# Editing an antibody against an archaeal ArsR family regulator

The target is an ArsR family transcriptional regulator from a Nitrososphaerota archaeon, possibly just one domain of it.

Target sequence (residues written without a prefix): MENQKIKKAILTAMADPEMVNIINSTMYQSKSVYDIIMETKMPHTTAYRKIKWLVEQDLLVVDRICITDEGKKYSLFLSVFRSIVVKYENMKIVIETEQNIDPVNRLTERFFSL

Starting antibody Fv (heavy chain H: and light chain L:, each numbered sequentially): VH: QVQLQESGAEVMKPGASVKISCKATGYNFTSFLMEWVKQRPGHGLEWIGEIFPGNGNTYYNEKFKGKATFTADTSSNTAYMQLSSLTSEDSAVYYCARSSHHRKYWGQGTTLTVSS VL: DIELTQSPATLSVTPGDSVSLSCRASQSVFSSLHWYQQKSHESPRLLIKYADELESGIPSRFSGSGSGTDFTLSINSVETEDFGMYFCQQKFQQPKTFGGGTKLEIK

Predicted starting complex, target first:
């Protein structure tokens, strides 16, 4: 059973076509903001803002940190969920999810290796 | 400059295993994905999967699960692909490749011949 | 898996001709469609990334277009060094599948 905060975040994201595109783009493979922009052709400012919001709401996670050939760091983002089903039943919103991977466990393991 | 140097050609018997290496130079090995690609004559290119050397995470194309195993040695900046239980279907050229935002670099290819 | 269908399988042309190669995806890959050239006995070479972005060092006679499911690689005034195999690849979702290829050959 998901708490009320994450339920609201999921509904907000699913109502936003650009957020849905970001989730779709990162559902089966982690991607950078650049990858997402180039794939979807969404405005640069929009992509950064919505990706940041999705991370803040725990709908995206940082899967790994890469560098450019010039040595600048950038993050690859992965959708927390593989599937999301929204039902309205018995005067209640019920959200069923299938998690992609345990992104918290992967981040924790990386930090412990430091 | 980025270079990927693969190990030399291999001739193997059916049922054996082989380990193909891909030595990376000219970039930070742990910060880029390494991909593996198979090319059989007349069959085009097949994506085998990838490894992220920085954390060892792998993804395999379902067709190659149980056949291919990726590892990476960060001390030698070398990625490895092991192919197990070799058959004639495994005879091919195998490439390693590194991708970034703007660039793709390929190894020279390793020819594997599996003969009875 | 996302299937990529390239057509034609073979394209026979005379140097100086302009040509178009097709790649069609079984579902939308947005603009995550990339084109490679492979000459005999060589590794593939990236030509076009993200449907329409020319890779550094590739001649401007190469261009790409399309989005979603239908993509085109165009070569304006084919030169003798352009003959070989051309592959498309989608990198929208894993597995990052390739098309079957188009052979560009001299007529």
């Amino acid at each position: 059973m998901e708490n009320q905060k994450i339920k609201k975040a999921i509904l907000t994201a699913m109502a936003d076509p650009e957020m849905v595109n970001i989730i779709n783009s990162t559902m089966y493979q982690s991607k950078s903001v650049y990858d997402i922009i180039m794939e979807t052709k969404m405005p640069h400012t929009t992509a950064y803002r919505k990706i940041k919001w999705l991370v803040e709401q725990d709908l995206l996670v940082v899967d790994r940190i890469c560098i450019t050939d010039e040595g600048k760091k950038y993050s690859l983002f992965l959708s927390v969920f593989r599937s999301i089903v929204v039902k309205y039943e018995n005067m209640k919103i019920v959200i069923e999810t299938e998690q992609n991977i345990d992104p918290v466990n992967r981040l924790t393991e990386r930090f412990f290796s430091l | 400059q980025v270079q990927l140097q693969e190990s030399g050609a291999e001739v193997m018997k059916p049922g054996a295993s082989v380990k193909i290496s891909c030595k990376a130079t000219g970039y930070n090995f742990t910060s880029f994905l390494m991909e593996w690609v198979k090319q059989r004559p007349g069959h085009g290119l097949e994506w085998i999967g990838e490894i992220f050397p920085g954390n060892g995470n792998t993804y395999y194309n379902e067709k190659f699960k149980g056949k291919a195993t990726f590892t990476a040695d960060t001390s030698s900046n070398t990625a490895y692909m092991q192919l197990s239980s070799l058959t004639s279907e495994d005879s091919a050229v195998y490439y390693c490749a590194r991708s970034s935002h703007h660039r793709k670099y390929w190894g020279q290819g390793t020819t594997l011949t599996v003969s009875s | 898996d996302i299937e990529l269908t390239q057509s034609p399988a073979t394209l026979s042309v005379t140097p100086g001709d302009s040509v178009s190669l097709s790649c069609r995806a079984s579902q939308s890959v947005f603009s995550s469609l990339h084109w490679y050239q492979q000459k005999s006995h060589e590794s593939p070479r990236l030509l076009i990334k993200y449907a329409d972005e020319l890779e550094s060092g590739i001649p401007s006679r190469f261009s790409g277009s399309g989005s979603g499911t239908d993509f085109t690689l165009s070569i304006n005034s084919v030169e003798t060094e352009d003959f070989g195999m051309y592959f498309c690849q989608q990198k929208f979702q894993q597995p990052k599948t390739f098309g079957g290829g188009t052979k560009l050959e001299i007529k």

All structures and effects on binding here are a model's predictions, plausible perhaps, but not measured.

## S to A at position L:31, E to N at position L:53

How does a variant with these edits in CDR-L1 and CDR-L2 compare with the starting design?

Predicted affinity rises, and it becomes the best design so far. L:A31 keeps the serine's backbone hydrogen bond and packing with E39 but leaves K41. L:N53 gives up a hydrogen bond to Y34 and only grazes M38 and K41. Elsewhere, H:E50 gains a salt bridge with R64, which may contribute, but neither edit can be credited alone.

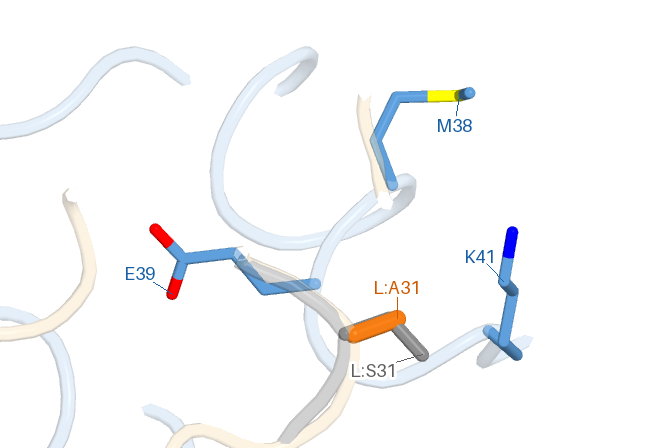
S to A at position L:31 beside M38, E39 and K41, with the old side chain gray, the new one orange and target residues blue. Only one of the repeated predictions is pictured each time, with dashes for its possible hydrogen bonds; the text counts only contacts that most of the models share.

## S to Y at position H:100

What does a larger side chain do here in CDR-H3?

It is expected to hurt and is not kept. H:S100 hydrogen-bonds to D69, whereas H:Y100 rests against Y74. Despite some gains elsewhere, hydrogen bonds to S32 and Q29 disappear, as does the salt bridge from H:E50 to R64, suggesting that the ring unsettles the wider fit.

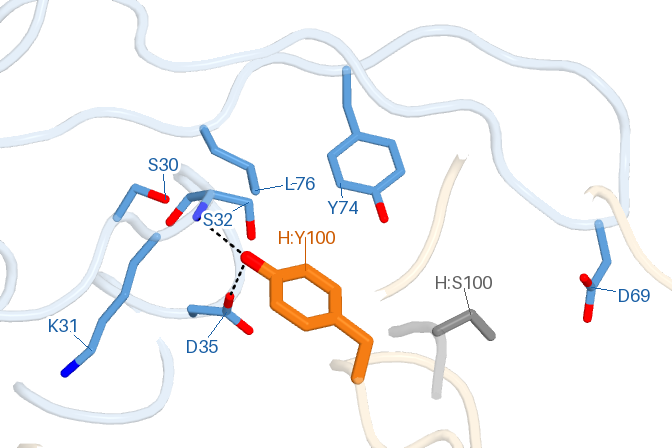
S to Y at position H:100, with S32, D69 and Y74 among the residues drawn.

## K to W at position L:49

Does an aromatic ring at this framework position matter?

It is predicted to be tolerated, without displacing the best design so far. L:K49 brushes Y34, while L:W49 lies against M38. CDR-H3 gains hydrogen bonds to Y34 and Y74, but those from H:S100 to D69 and L:S32 to E39 go, so gains and losses may cancel.

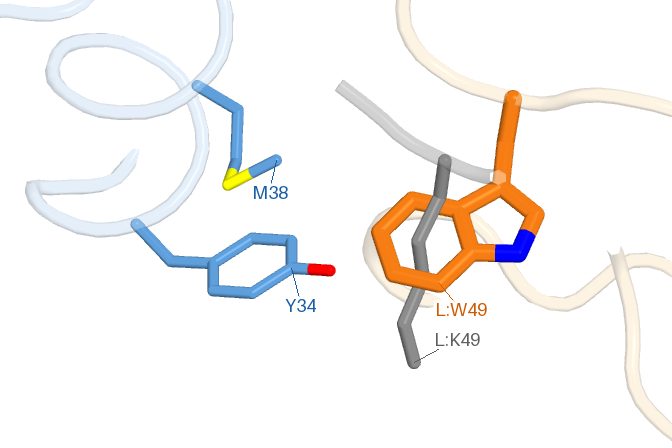
K to W at position L:49 near Y34 and M38.

## S to R at position L:32, Y to S at position L:50

What follows when one light-chain side chain grows and another shrinks?

Predicted affinity falls sharply, and the variant is dropped. L:S32 normally hydrogen-bonds to E39, and L:Y50 covers Y34, M38 and E39 while hydrogen-bonding to D35. The variant cannot be placed reliably on the target, so its contacts are unknown. Crowding by the arginine or loss of the ring could be responsible.

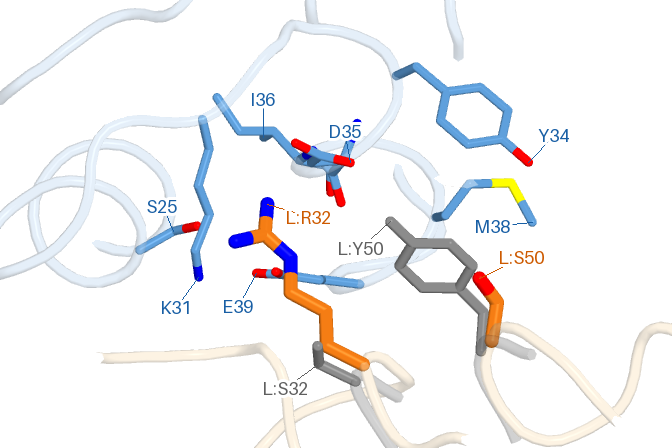
S to R at position L:32 and Y to S at position L:50, overlaid on the earlier design's pose near Y34, D35, M38 and E39.

## F to H at position H:32, L to D at position H:33

How do polar replacements in CDR-H1 fare?

The pair is predicted to be advantageous and joins the best design so far. H:H32 trades the phenylalanine's packing against I67 and T68 for a hydrogen bond to the I67 backbone. Where leucine hardly reaches R64, H:D33 forms a salt bridge, replacing that of H:E50. H:S100 loses its bond to D69. Polar partners seem to suit this strand, though the edits are not tested separately.

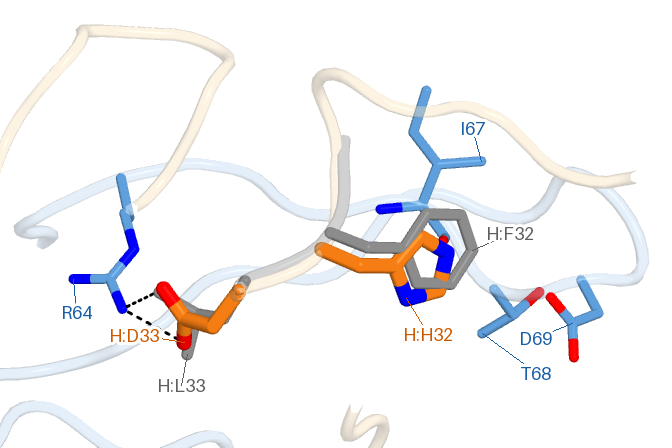
F to H at position H:32 and L to D at position H:33, beside R64, I67 and T68.

## F to V at position L:30, F to A at position L:92

What happens without these rings in CDR-L1 and CDR-L3?

The change is expected to hurt badly and is discarded. L:F30 sits against N21 and T40, whereas L:V30 touches E39. L:A92 retains the backbone hydrogen bond to K31 but loses the ring's packing against N24 and S25. Reduced coverage of the target's helices is a plausible cause.

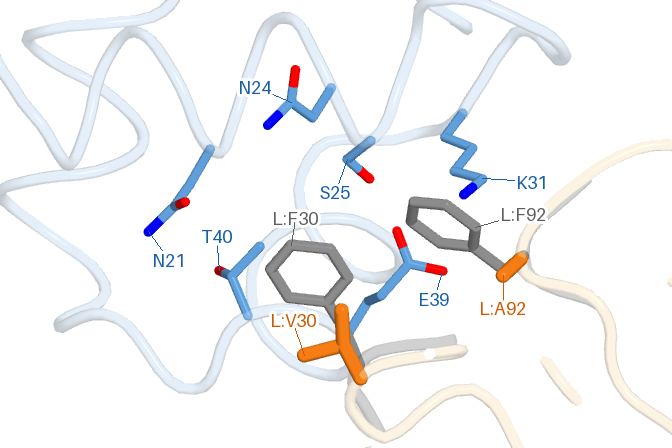
F to V at position L:30 and F to A at position L:92, near N21, N24, S25 and T40.

## D to N at position L:52

What is the effect of removing this CDR-L2 charge?

Predicted affinity holds steady, and L:D52 stays. Its salt bridge with K41 becomes a hydrogen bond from L:N52, so a neutral polar partner appears sufficient for this lysine.

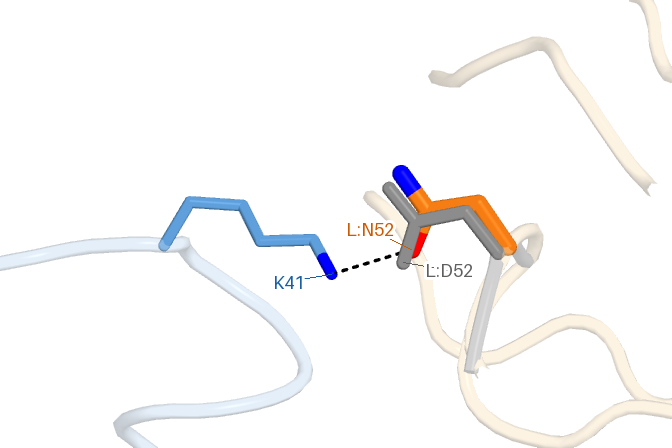
D to N at position L:52 beside K41.

## Y to A at position L:50, D to K at position L:52

How does this pair of CDR-L2 edits turn out?

It is predicted to be severely damaging, and neither edit is kept. L:A50 touches only M38, losing the tyrosine's packing with Y34 and E39 and its hydrogen bonds to D35 and the K41 backbone. L:K52 replaces a salt bridge with a positive charge close to K41. Lost packing and repulsion may both contribute.

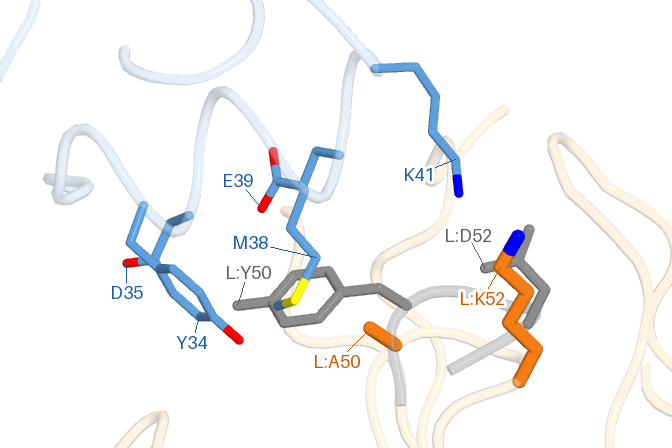
Y to A at position L:50 and D to K at position L:52, facing Y34, D35, M38, E39 and K41.

## N to R at position H:57

What does a positive charge bring to this part of CDR-H2?

Little change in affinity is expected, so the best design so far stands. H:N57 only skims R106. H:R57 forms a salt bridge with D63 but also approaches R64, where repulsion may offset the attraction.

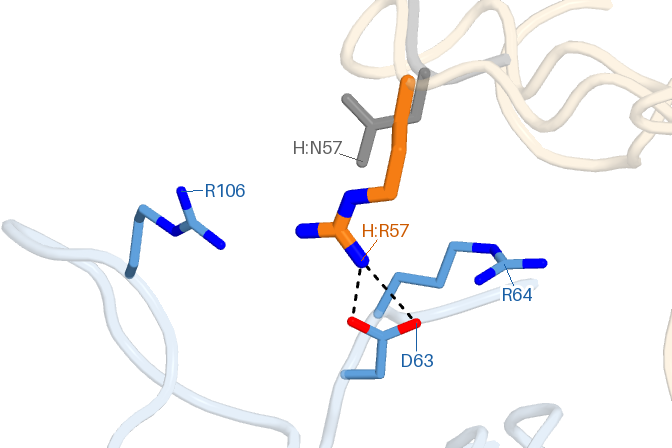
N to R at position H:57 near D63, R64 and R106.

## N to T at position H:28, N to T at position L:53

Do threonines in CDR-H1 and CDR-L2 make a difference?

They are predicted to be tolerated but are not adopted. H:T28 gives up only a faint contact with I67, and L:T53 leans on M38 just as L:N53 now does.

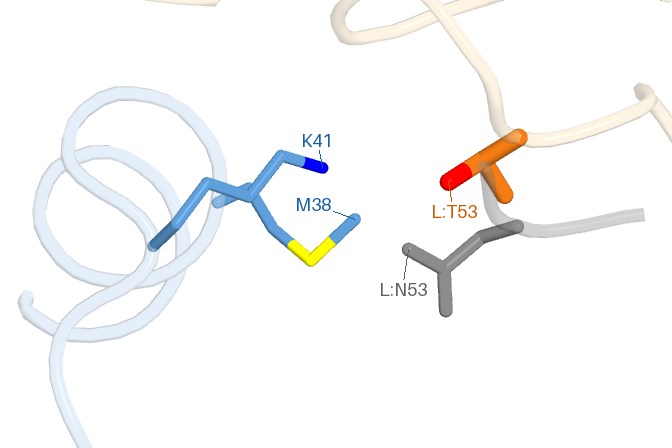
N to T at position L:53 beside M38 and K41.

## S to G at position H:31

What comes of removing this CDR-H1 side chain?

The edit is expected to help and enters the best design so far. H:S31 nestles against C66 and I67, whereas H:G31 makes a backbone-to-backbone hydrogen bond with I67. H:E50 regains its salt bridge with R64, although L:Y50 loses its bond to K41 and L:N53 its packing with M38. Glycine may let the loop settle more easily against the strand.

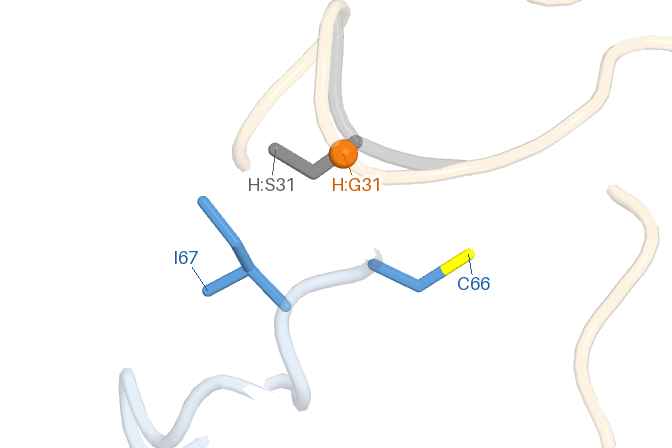
S to G at position H:31 beside C66 and I67.

## R to K at position H:103, Q to R at position L:93

How do these edits in CDR-H3 and CDR-L3 affect the design?

Predicted affinity barely moves, and neither is retained. Neither residue at H:103 makes lasting contact with the target. L:R93 lies against Y28 as the glutamine does, suggesting that either long side chain serves.

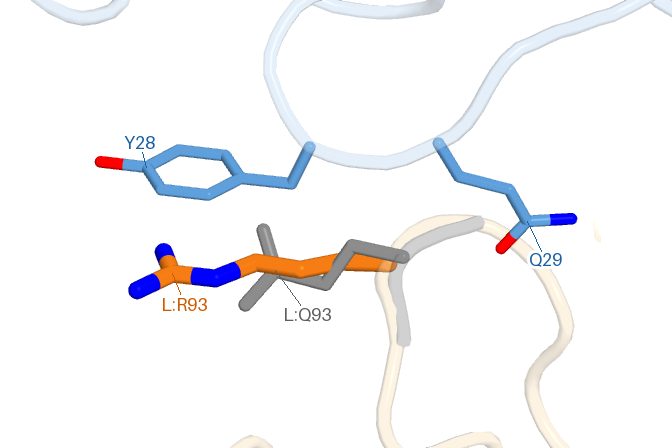
Q to R at position L:93 near Y28 and Q29.

## G to K at position H:31, Y to V at position L:50

What results from editing CDR-H1 and CDR-L2 together?

Predicted affinity falls steeply, and the variant is set aside. H:K31 preserves the backbone bond with I67 and adds packing there, though H:E50 loses R64. L:V50 reaches M38 but no longer Y34, D35 or E39. The missing tyrosine is the likelier cause, since every variant lacking it fares much worse, but it is never replaced alone.

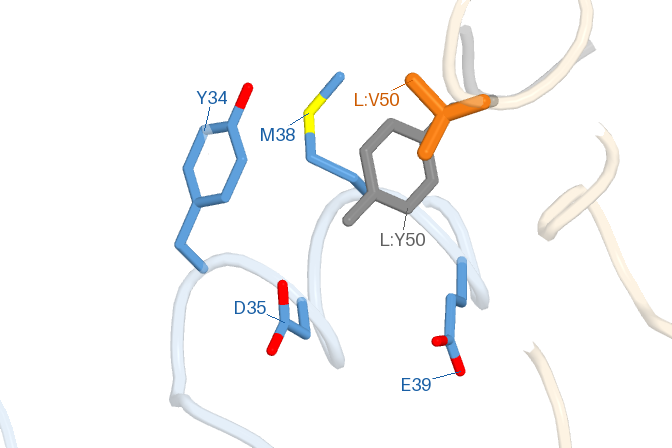
Y to V at position L:50 facing Y34, D35, M38 and E39.

## V to I at position L:29, Q to R at position L:93

How do slightly larger side chains in CDR-L1 and CDR-L3 fare?

They are expected to be neutral and are not carried forward. L:I29 just reaches E39, where valine has no stable contact, and L:R93 again preserves the packing with Y28. Contacts shift around L:F30 and L:Y50 without evident benefit.

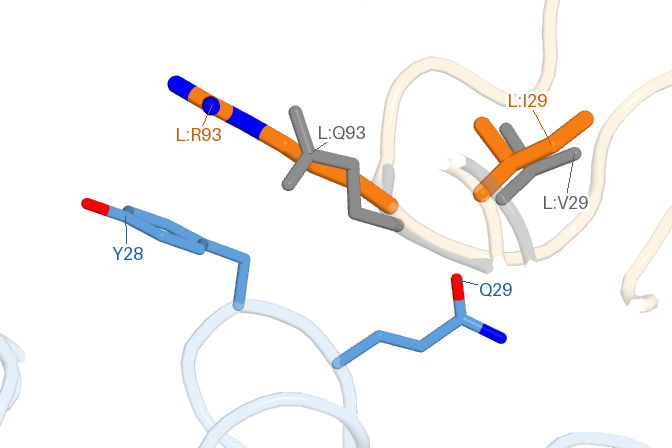
V to I at position L:29 and Q to R at position L:93, shown with Y28 and Q29.

## F to E at position H:52, F to L at position L:92

What happens when these CDR-H2 and CDR-L3 rings are replaced?

The variant is predicted to be highly damaging and is dropped. H:E52 forms a salt bridge with R64 but loses the ring's contact with C66. H:E50 loses its bridge, and H:G31 and H:H32 their bonds to I67. L:L92 keeps the backbone bond to K31 but, like alanine, misses N24 and S25. Either edit could account for the decline.

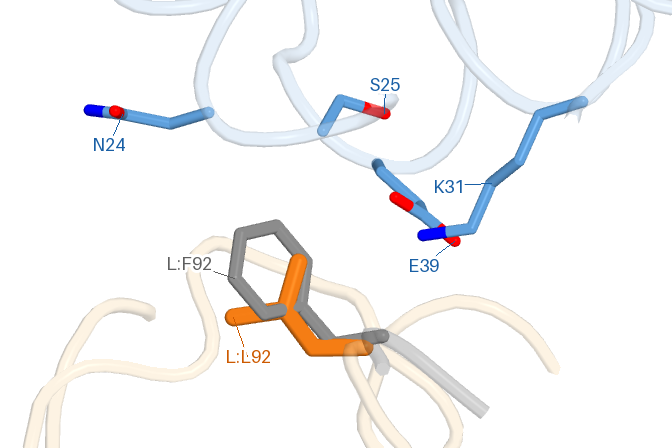
F to L at position L:92 near N24, S25 and K31.

## H to K at position H:32, D to E at position L:52

What do longer charged side chains do in CDR-H1 and CDR-L2?

Both are predicted to be tolerated, leaving the best design so far unchanged. H:K32 maintains the hydrogen bond to the I67 backbone and L:E52 the salt bridge with K41, though H:H101 loses its bond to S32. The interaction seems to matter more than the exact residue.

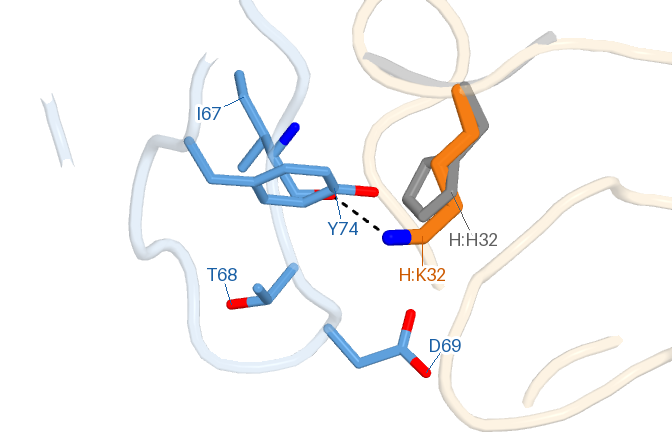
H to K at position H:32 near I67, T68 and D69.

## Y to I at position H:105, F to S at position L:30

What is the effect of replacing these rings in CDR-H3 and CDR-L1?

Predicted affinity is essentially unchanged, and the edits are not kept. Neither residue at H:105 engages the target steadily. L:S30 exchanges packing against N21 and T40 for a hydrogen bond to the E39 backbone. This ring thus appears replaceable, pointing toward L:92 as the cause of the earlier loss with L:V30 and L:A92.

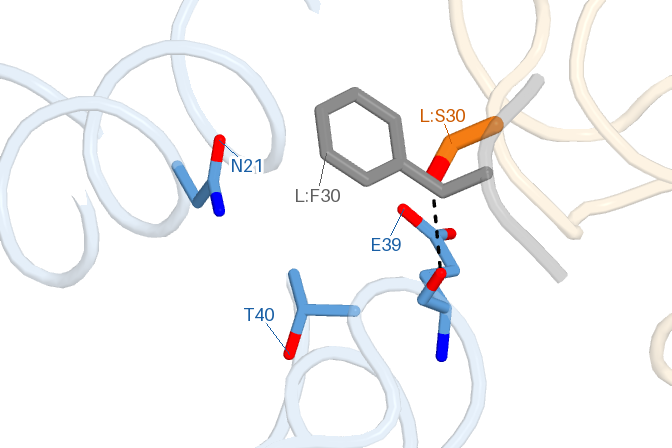
F to S at position L:30 near N21, E39 and T40.

## The resulting design and the target's preferences

The best design overall carries L:A31, L:N53, H:G31, H:H32 and H:D33. Its predicted affinity is far above that of the start, and its interface is modelled with confidence.

Final sequence: VH: QVQLQESGAEVMKPGASVKISCKATGYNFTGHDMEWVKQRPGHGLEWIGEIFPGNGNTYYNEKFKGKATFTADTSSNTAYMQLSSLTSEDSAVYYCARSSHHRKYWGQGTTLTVSS VL: DIELTQSPATLSVTPGDSVSLSCRASQSVFASLHWYQQKSHESPRLLIKYADNLESGIPSRFSGSGSGTDFTLSINSVETEDFGMYFCQQKFQQPKTFGGGTKLEIK

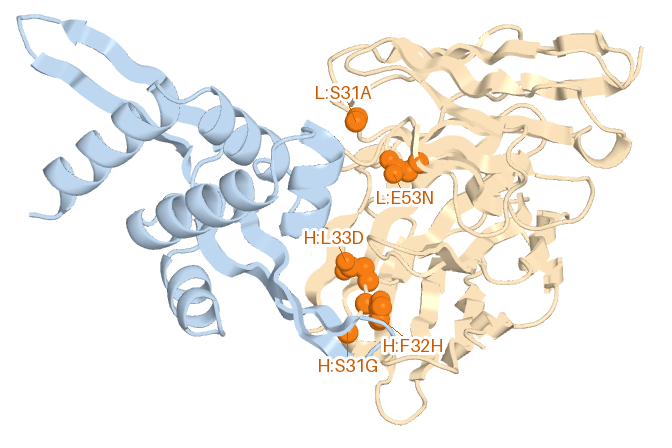
The final complex, with the target pale blue, the binder pale orange and side chains that differ from the start as orange spheres.

Against the target's helices, the predictions favor tyrosine at L:50, covering Y34, M38 and E39 and bonding to D35, and phenylalanine at L:92, against N24 and S25. Small residues at L:31 and L:32 hydrogen-bond to E39, while K41 accepts an acidic or neutral polar partner at L:52.

Along the strand from R64 to I67, they favor glycine at H:31, a hydrogen-bond donor at H:32, acidic residues at H:33 and H:50 for R64, and phenylalanine at H:52. Nearby, H:R98 pairs with D69, and H:H101 and H:H102 rest on Y34, though these three are never varied.

The predictions argue against tyrosine at H:100 and, on the evidence of paired edits only, against losing the rings at L:50, L:92 or H:52, putting arginine at L:32, or setting a positive charge against K41.